# Shaping a minibinder against a DUF309 protein

The starting design is a helical minibinder of 67 residues, and the modelling finds no reliable way to seat it on its target, a DUF309 domain-containing protein from the Cyanobacteriota/Melainabacteria group.

Target sequence: MNEKERMEEFLTGVGQFNRREFFECHETLEHLWTNDRSPERELIQGIIQIAVGYYHYLRSNRVGALKLLTRGLARVKKFQDKTMRLNIRQFALDVESNIHSIETSQVDTFPPITIPIIEVLQD

Starting binder: MTREEVEAYEEEVRRQLYGAKSLTEAFRILDQGIDRVQRGASPEDVYRFREVIVDVYLEVRDVIMAR

A model of the two together, with the target as the first chain:
């Protein structure tokens, strides 16, 4: 897979995330991740984990959501802004805010959260 | 589902997860397992099942990612 095709597939997965198509996002990015040996492989995994976390949040699985979001966030936070053309800092802040809201809620409640958009940066 | 049925199914899902060869397969097993229990079990049994199976899924994910 050349760099253009890699970036196209990555941005396809990001677009799926932004449309709340989390299952499709997971499949697209896993295909990319399987064949990726770059340092960005861990960023891709982090995004997958966050997507799966939000998928489970929307299905009322608070425990699964917290575990997946937290682990995915830890991976994403290792990367600097503009890695793979993403606004990583803002995305990490948004996910972290969601985790805090979920953590501080009562066990049987699902606080209103705004699932973030992953902003793709212009050149 | 009775509690006994959920507990038997939990063991089956655990076995399937430990046998998963890819992240996609592990995610599909997790998703289908939660969906089945959520449709048929008491809220308490659903909560317990989710807690256990998500932990297994995360362990399997770490193993696959280390390859």
């Amino acid at each position: 897979m050349n760099e253009k095709e890699r970036m196209e597939e990555f941005l396809t997965g990001v677009g799926q995330f932004n449309r709340r198509e989390f299952f499709e996002c997971h499949e697209t990015l896993e295909h990319l991740w399987t064949n990726d040996r770059s340092p960005e492989r861990e960023l891709i995994q982090g995004i997958i984990q966050i997507a799966v976390g939000y998928y489970h949040y929307l299905r009322s699985n608070r425990v699964g959501a917290l575990k997946l979001l937290t682990r995915g966030l830890a991976r994403v936070k290792k990367f600097q802004d503009k890695t793979m053309r993403l606004n990583i800092r803002q995305f990490a802040l948004d996910v972290e805010s969601n985790i805090h809201s979920i953590e501080t809620s009562q066990v049987d409640t699902f606080p209103p959260i705004t699932i973030p958009i992953i902003e793709v940066l212009q050149d | 589902m009775t509690r006994e049925e959920v507990e038997a199914y939990e063991e089956e899902v655990r076995r399937q997860l430990y046998g998963a060869k890819s992240l996609t397969e592990a995610f599909r097993i997790l998703d289908q397992g939660i969906d089945r229990v959520q449709r048929g079990a008491s809220p308490e049994d659903v909560y317990r099942f989710r807690e256990v199976i998500v932990d297994v899924y995360l362990e399997v994910r770490d193993v696959i990612m280390a390859r």

All structures and outcomes here are computed from models of the interface, not measured. Each round mutates the baseline, the best design so far, and is compared with it. Mutated residues always belong to the binder.

## Around the target's Trp33

Round 1 mutates Met65 to Phe in helix 3, and the design ranks far better. The binder now has a defined pose, with the new ring against the target's Trp33. A rigid aromatic side chain probably offers the tryptophan a better-shaped surface than flexible methionine does. This becomes the baseline.

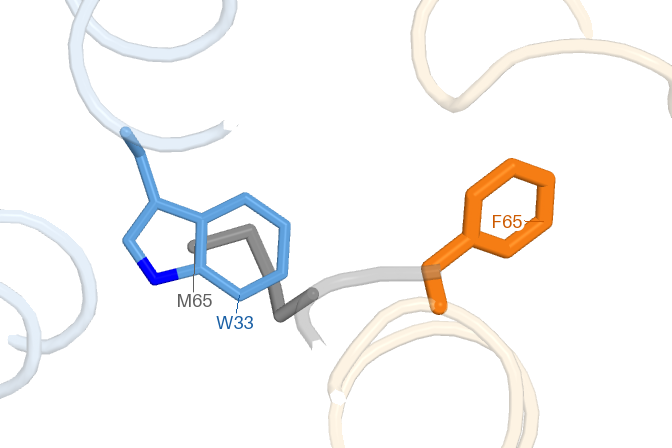
Met65 to Phe beside the target's Trp33, with the old binder laid onto the new pose; in close-ups the old side chain is gray, the new one orange and target residues blue. Each close-up shows one of several predicted models, with close polar atoms joined by dashes; the text goes by what most predictions agree on, which may be fewer bonds.

Round 2 changes Leu23 to Thr in helix 2, leaving the ranking about the same. Leucine lies against the target's Glu30 and Trp33; threonine keeps the Trp33 contact and hydrogen-bonds to Glu30. Elsewhere, gains and losses seem to cancel: the binder's Arg61 finds the target's Gln45, for example, while its Thr24 lets go of the target's Glu27. The baseline keeps leucine.

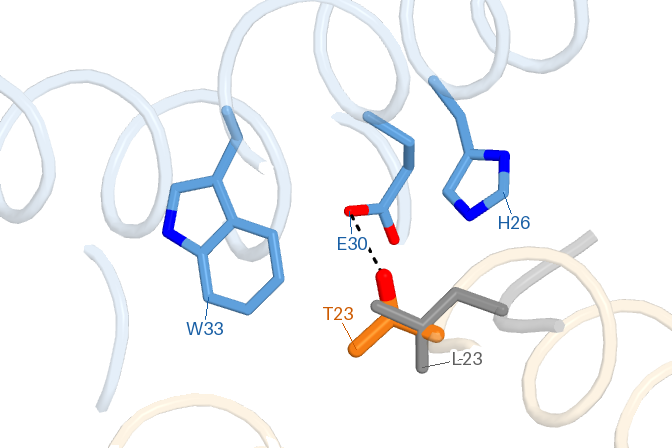
Leu23 to Thr, with the target's His26, Glu30 and Trp33.

## Helix 3 beside the target's Arg71

In round 3, Asp62 to Ser is predicted to destabilize the complex greatly. Aspartate forms salt bridges with the target's Arg71 and Arg75 and a hydrogen bond to its Gln49. With serine, the pose becomes uncertain, suggesting that a short, neutral side chain cannot satisfy this positive patch. Asp62 stays.

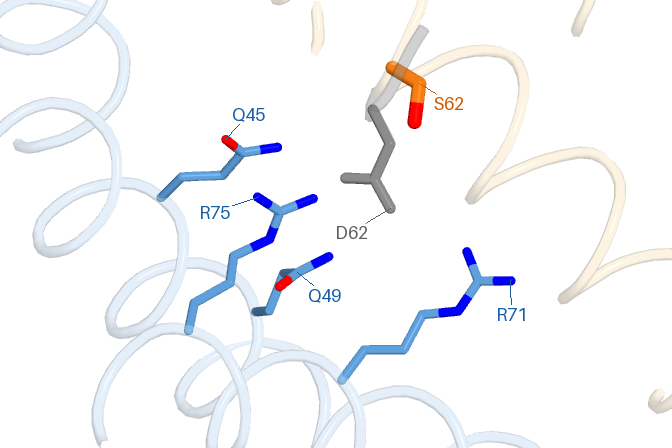
Asp62 to Ser, with the target's Gln45, Gln49, Arg71 and Arg75.

Round 4 takes Leu58 to Ala, and the variant ranks far worse. One helical turn from the binder's Asp62, leucine rests on the target's Leu68 and Arg71. Alanine leaves no dependable pose, probably because a methyl group cannot fill that nonpolar space. Leucine is retained.

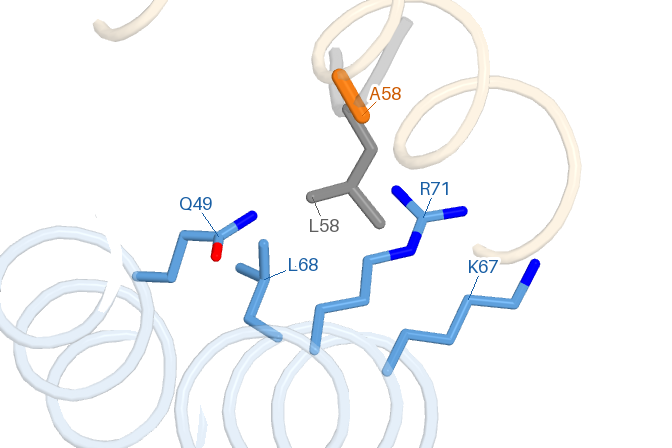
Leu58 to Ala, with the target's Gln49, Lys67, Leu68 and Arg71.

## Helix 2 and the tip of helix 3

Round 5 combines Leu23 to Val with Ile34 to Leu, both in helix 2, and ranks far worse. In the baseline, Leu23 meets the target's Glu30 and Trp33, while Ile34 only grazes its His56 and Asn61. The variant cannot be placed reliably. Both swaps preserve hydrophobic character but alter shape, and their effects cannot be separated. Neither is kept.

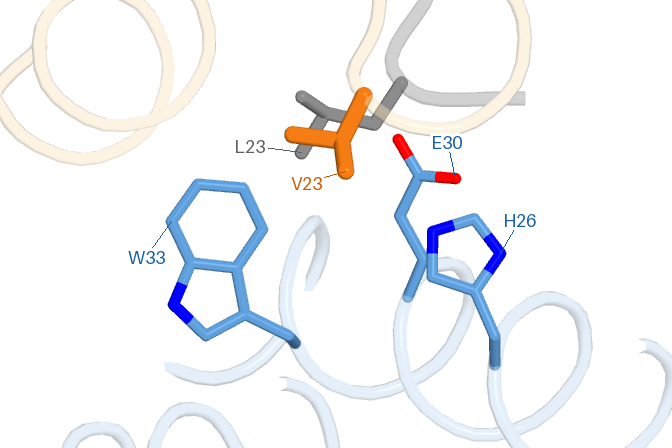
Leu23 to Val, with the target's His26, Glu30 and Trp33.

With Thr24 to Asn in round 6, the design ranks worse. Threonine sits snugly against the target's Glu27 and hydrogen-bonds to it, whereas asparagine merely brushes the target's His26, Glu27 and Glu30. Asparagine can donate hydrogen bonds too, but its geometry appears less suited to this spot. The baseline is unchanged.

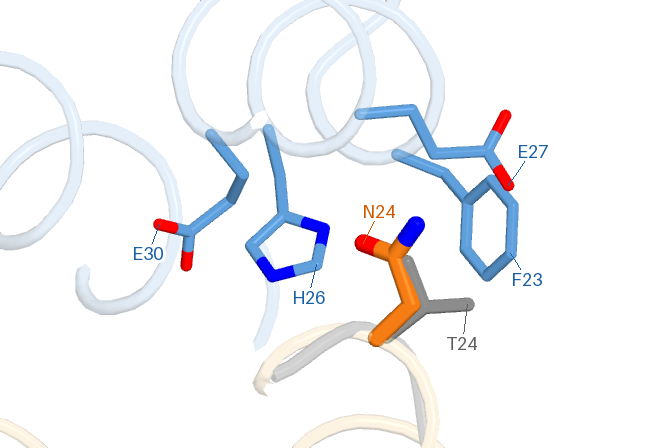
Thr24 to Asn, with the target's Phe23, His26, Glu27 and Glu30.

Round 7 pairs Phe65 to Tyr with Ala66 to Ile, for a large predicted destabilization. Both original residues touch the target's Trp33 from the end of helix 3, and the variant has no settled pose. The added hydroxyl, the bulkier isoleucine or both may crowd this site. The pair is discarded.

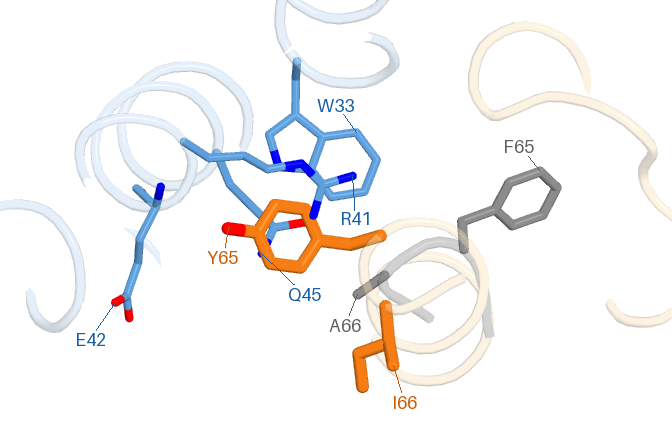
Phe65 to Tyr and Ala66 to Ile, laid onto the baseline's pose, with the target's Trp33, Arg41, Glu42 and Gln45.

Round 8 turns Asp35 to Gln in helix 2, which is predicted to stabilize the complex. A salt bridge to the target's Arg59 gives way to a hydrogen bond and close packing with the same residue, although the binder's Leu58 slips off the target's Arg71. The longer glutamine may lie along the arginine well enough to outweigh the lost charge pair. Gln35 joins the baseline.

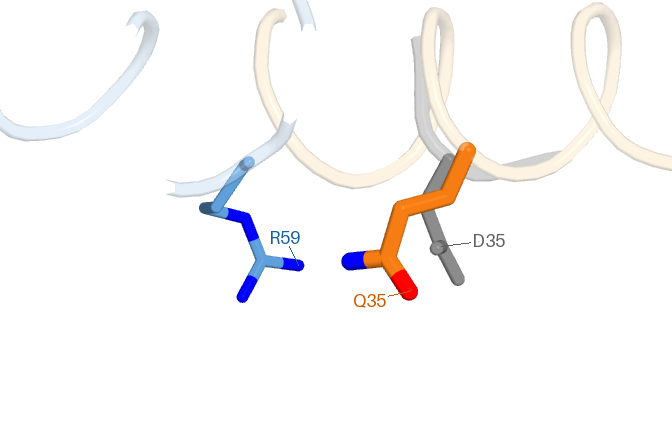
Asp35 to Gln, with the target's Arg59.

## Near the target's Val63 and Lys67

Glu51 to Asn, in round 9, ranks far worse. From helix 3, glutamate touches the target's Val63 and forms a salt bridge with its Lys67. Asparagine keeps Val63 and hydrogen-bonds to Lys67, but more distant contacts go, including the salt bridge from the binder's Asp62 to the target's Arg71. The shorter side chain may shift the binder as it reaches for its partner. The baseline keeps glutamate.

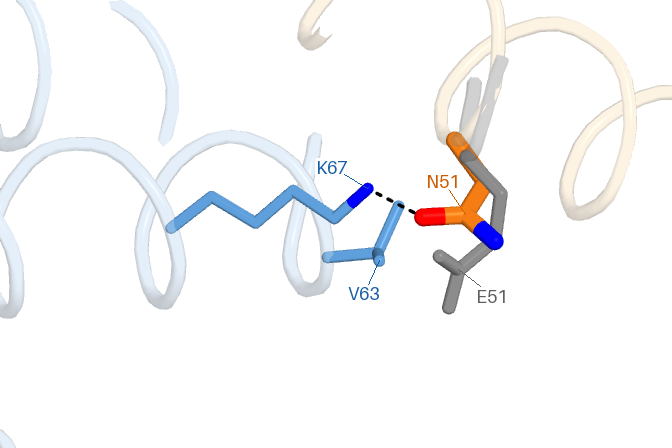
Glu51 to Asn, with the target's Val63 and Lys67.

Round 10 makes Ile34 to Val together with Tyr47 to Lys, and a strong destabilization is predicted. Ile34 has only a glancing contact with the target's His56 and Asn61, while Tyr47, in helix 3, covers the target's Val63. No trustworthy pose remains. Position 34 has changed in both this pair and the one in round 5, so it might help shape the binder, but neither round isolates it. Both mutations are dropped.

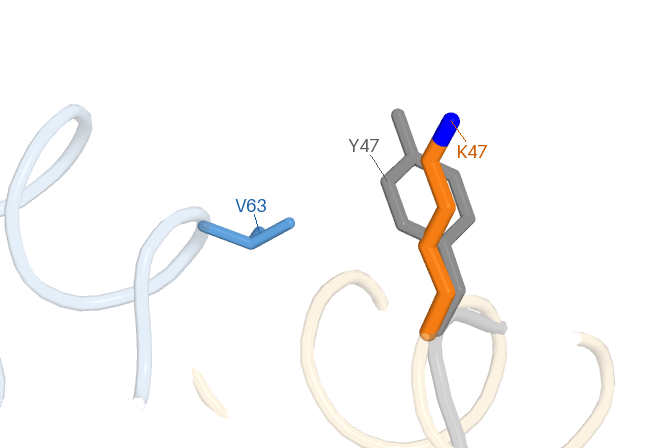
Tyr47 to Lys, laid onto the baseline's pose, with the target's Val63.

In round 11, Arg50 to Gln in helix 3 ranks better. Both side chains lie against the target's Asn61 and Val63, but hydrogen bonding moves from the backbone of the target's Ser60 to that of its Val63 and Gly64. The binder's Gln38 now bonds to the target's Ser60 and Asn61, and its Leu58 regains the target's Arg71. A smaller, neutral amide plausibly lets both helices settle against this turn in the target. Gln50 is carried forward.

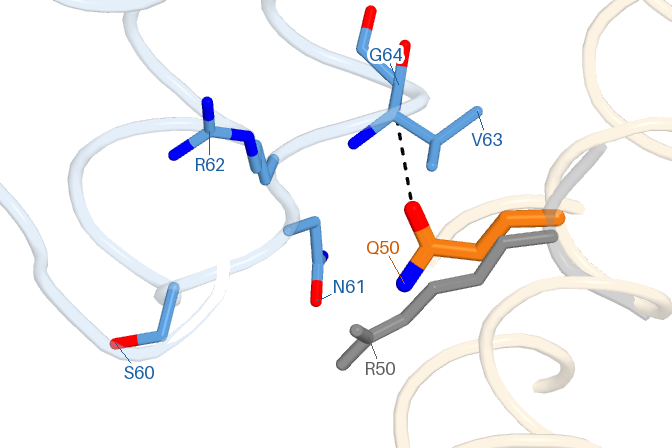
Arg50 to Gln, with the target's Ser60, Asn61, Arg62, Val63 and Gly64.

Round 12 mutates Tyr47 to Arg, with essentially no change in rank. Arginine preserves the contact with the target's Val63, extends to its Val107 and forms a salt bridge with its Asp108. The binder's Gln38 also gains a bond to the backbone of the target's Arg59. These additions bring no clear benefit, perhaps because charge pairs at an exposed edge compete with water. Tyrosine stays.

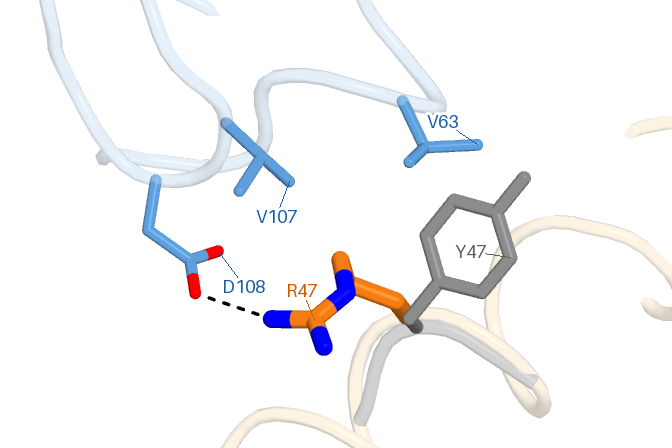
Tyr47 to Arg, with the target's Val63, Val107 and Asp108.

## The target's aromatic patch and the face of helix 3

Round 13 changes Phe27 to Leu in helix 2, and the design ranks far worse. Phenylalanine nestles among the target's Phe23, His26, Val52 and Tyr55. Leucine loses Tyr55, and the binder's Gln50 loses its bonds to the target's backbone. A broad, flat ring likely complements this largely aromatic patch better than a smaller, branched side chain. Phe27 remains.

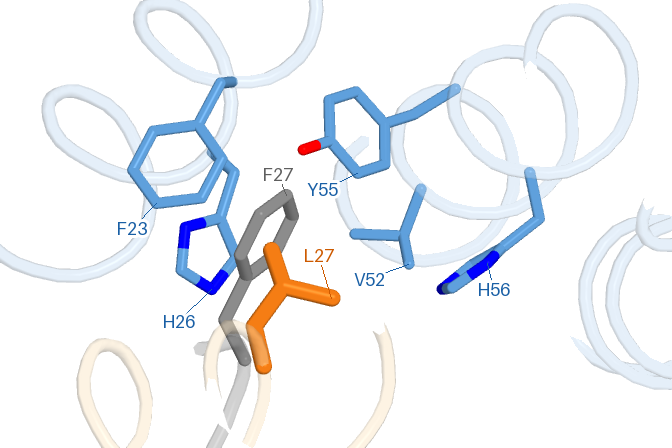
Phe27 to Leu, with the target's Phe23, His26, Val52, Tyr55 and His56.

Round 14 brings Arg28 to Lys and Arg61 to Glu, which together are predicted to stabilize the complex. In helix 2, position 28 touches the target's Phe23 either way. In helix 3, position 61 trades the target's Ile48 for packing and a hydrogen bond with its Gln49. The binder's Val54 and Leu58 also gain contact with the target's Val63 and Lys67, respectively, while its Leu23 leaves Trp33 and its Thr24 loses the bond to Glu27. An acid may suit this arginine-rich region of the target, but the credit belongs to the pair, and both enter the baseline.

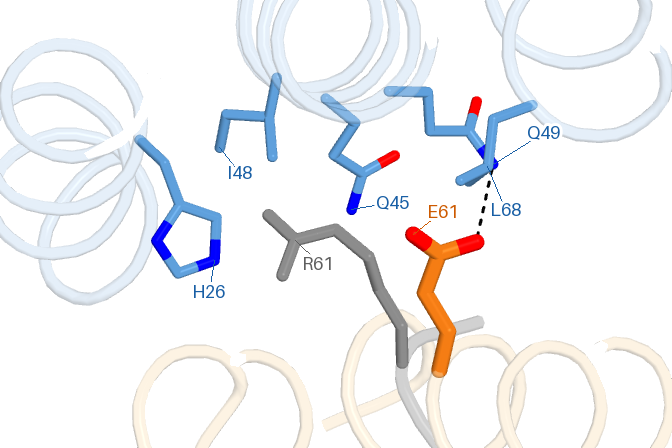
Arg61 to Glu, with the target's His26, Gln45, Ile48, Gln49 and Leu68.

In round 15, Ser22 to Thr accompanies Phe27 to Leu, and the result ranks worse. Position 22, in the loop before helix 2, only skims the target's Glu30 with either side chain. Leucine here reaches the same target residues as phenylalanine, and the binder's Thr24 and Tyr57 gain contact with the target's His26 and Leu68, respectively. The contacts alone do not explain the decline. Neither mutation is adopted.

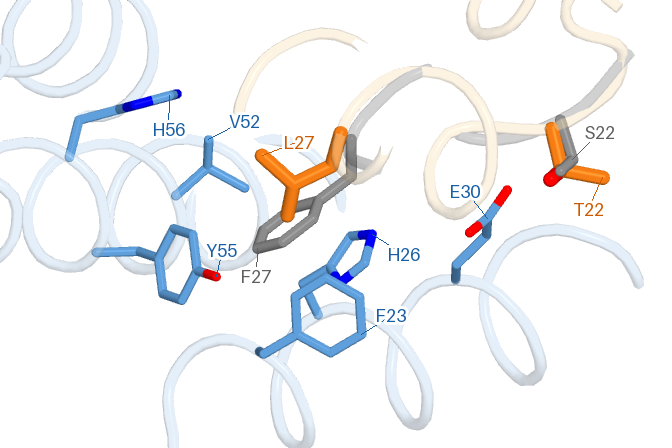
Phe27 to Leu and Ser22 to Thr, with the target's Phe23, His26, Glu30, Val52, Tyr55 and His56.

Round 16 replaces Glu51 with Gln, and the ranking holds roughly level. The contact with the target's Val63 survives, while the salt bridge to its Lys67 disappears. Glutamine has glutamate's length and asparagine does not, so reach may matter more than charge here, although round 9 used an earlier baseline. Glutamate stays in place.

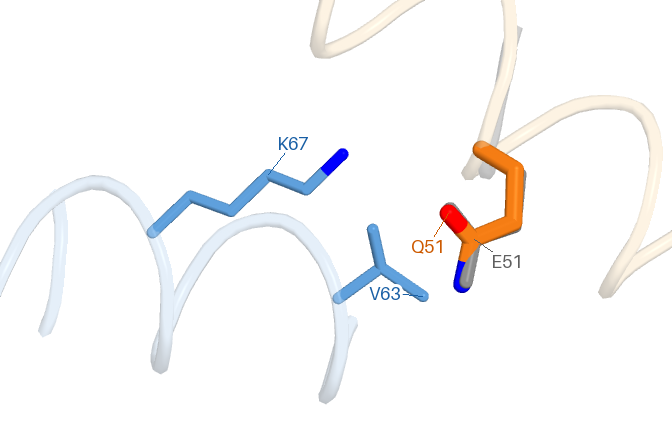
Glu51 to Gln, with the target's Val63 and Lys67.

Round 17 applies Phe27 to Leu alone to the present baseline, and it is predicted to destabilize the complex sharply. Leucine still touches the target's Phe23, His26, Val52 and Tyr55. Despite some gains elsewhere, the binder's distant Phe65 loses its backbone hydrogen bond to the target's Gln45 and its contact with Arg75. Having the same neighbors evidently need not mean fitting them equally well. Thr22 may have softened the loss in round 15, but every Leu27 variant ranks below its baseline, and phenylalanine is kept.

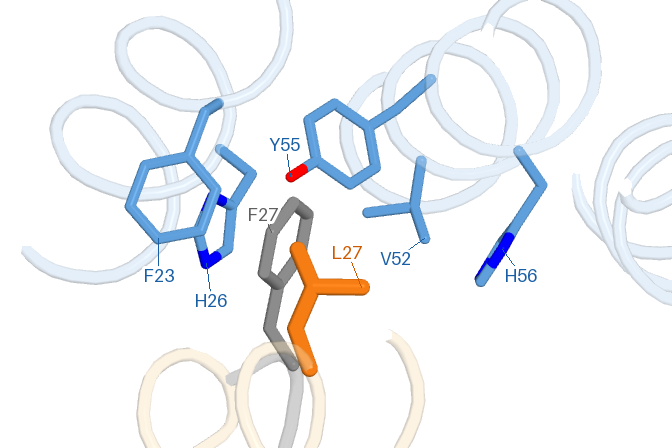
Phe27 to Leu, with the target's Phe23, His26, Val52, Tyr55 and His56.

Round 18 mutates Tyr57 to Ile and Ile64 to Leu, both in helix 3, and ranks far worse. Tyrosine's light touch on the target's Val52 and Leu68 gives way to no consistent contact, and position 64 loosens against the target's Trp33. Although the binder's Leu23 regains Trp33, its Phe27 pulls away from the target's Phe23 and Tyr55, and its Gln50 from Val63. Either mutation could have shifted how the helices sit. The baseline stands.

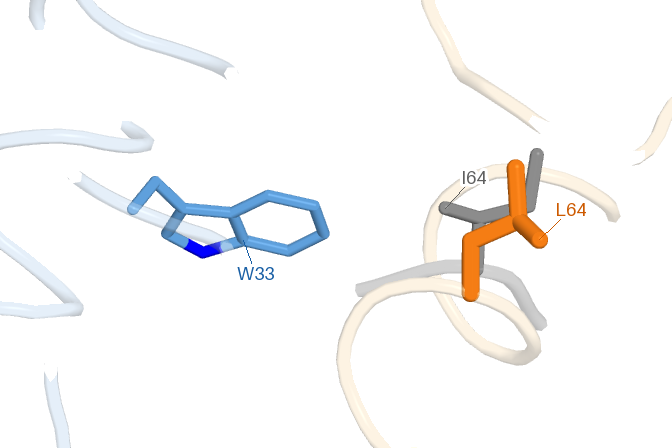
Ile64 to Leu, with the target's Trp33.

## The resulting complex

The best design is the one from round 14, carrying Arg28 to Lys, Asp35 to Gln, Arg50 to Gln, Arg61 to Glu and Met65 to Phe. It ranks far better than the start, and its interface is predicted with confidence.

Final binder: MTREEVEAYEEEVRRQLYGAKSLTEAFKILDQGIQRVQRGASPEDVYRFQEVIVDVYLEVEDVIFAR

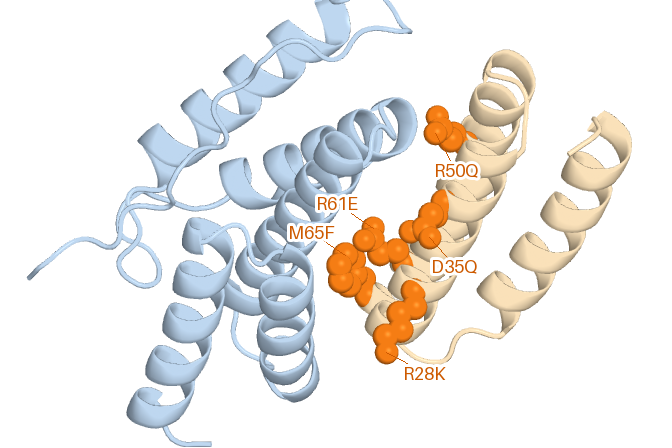
The whole final complex, with the target in pale blue, the binder in pale orange and the side chains that differ from the start as orange spheres.

## What this target wants

The predictions favor an aromatic anchor on each of the binder's contacting helices: Phe27 among the target's Phe23, His26, Val52 and Tyr55, and Phe65, supported by Ile64, against the target's Trp33. They also favor nonpolar bulk at Leu58, which lies against the target's Lys67, Leu68 and Arg71.

Acidic side chains meet the target's positive ones. The binder's Asp62, paired with Arg71, has the clearest support; its Asp31 with Arg59 and Asp55 with Lys67 appear in the model but are untested. Position 51 seems to need the length of glutamate or glutamine. Neutral glutamine is preferred at 35 and 50, threonine over asparagine at 24, and Lys28 with Glu61 as a pair. Thr23 and Arg47 are tolerated without gain.

The predictions argue against shortening the binder's side chains at 27, 51, 58 or 62. They also urge caution with paired changes involving Ile34, Tyr57 with Ile64, or Phe65 with Ala66, where even conservative-looking swaps accompany large losses.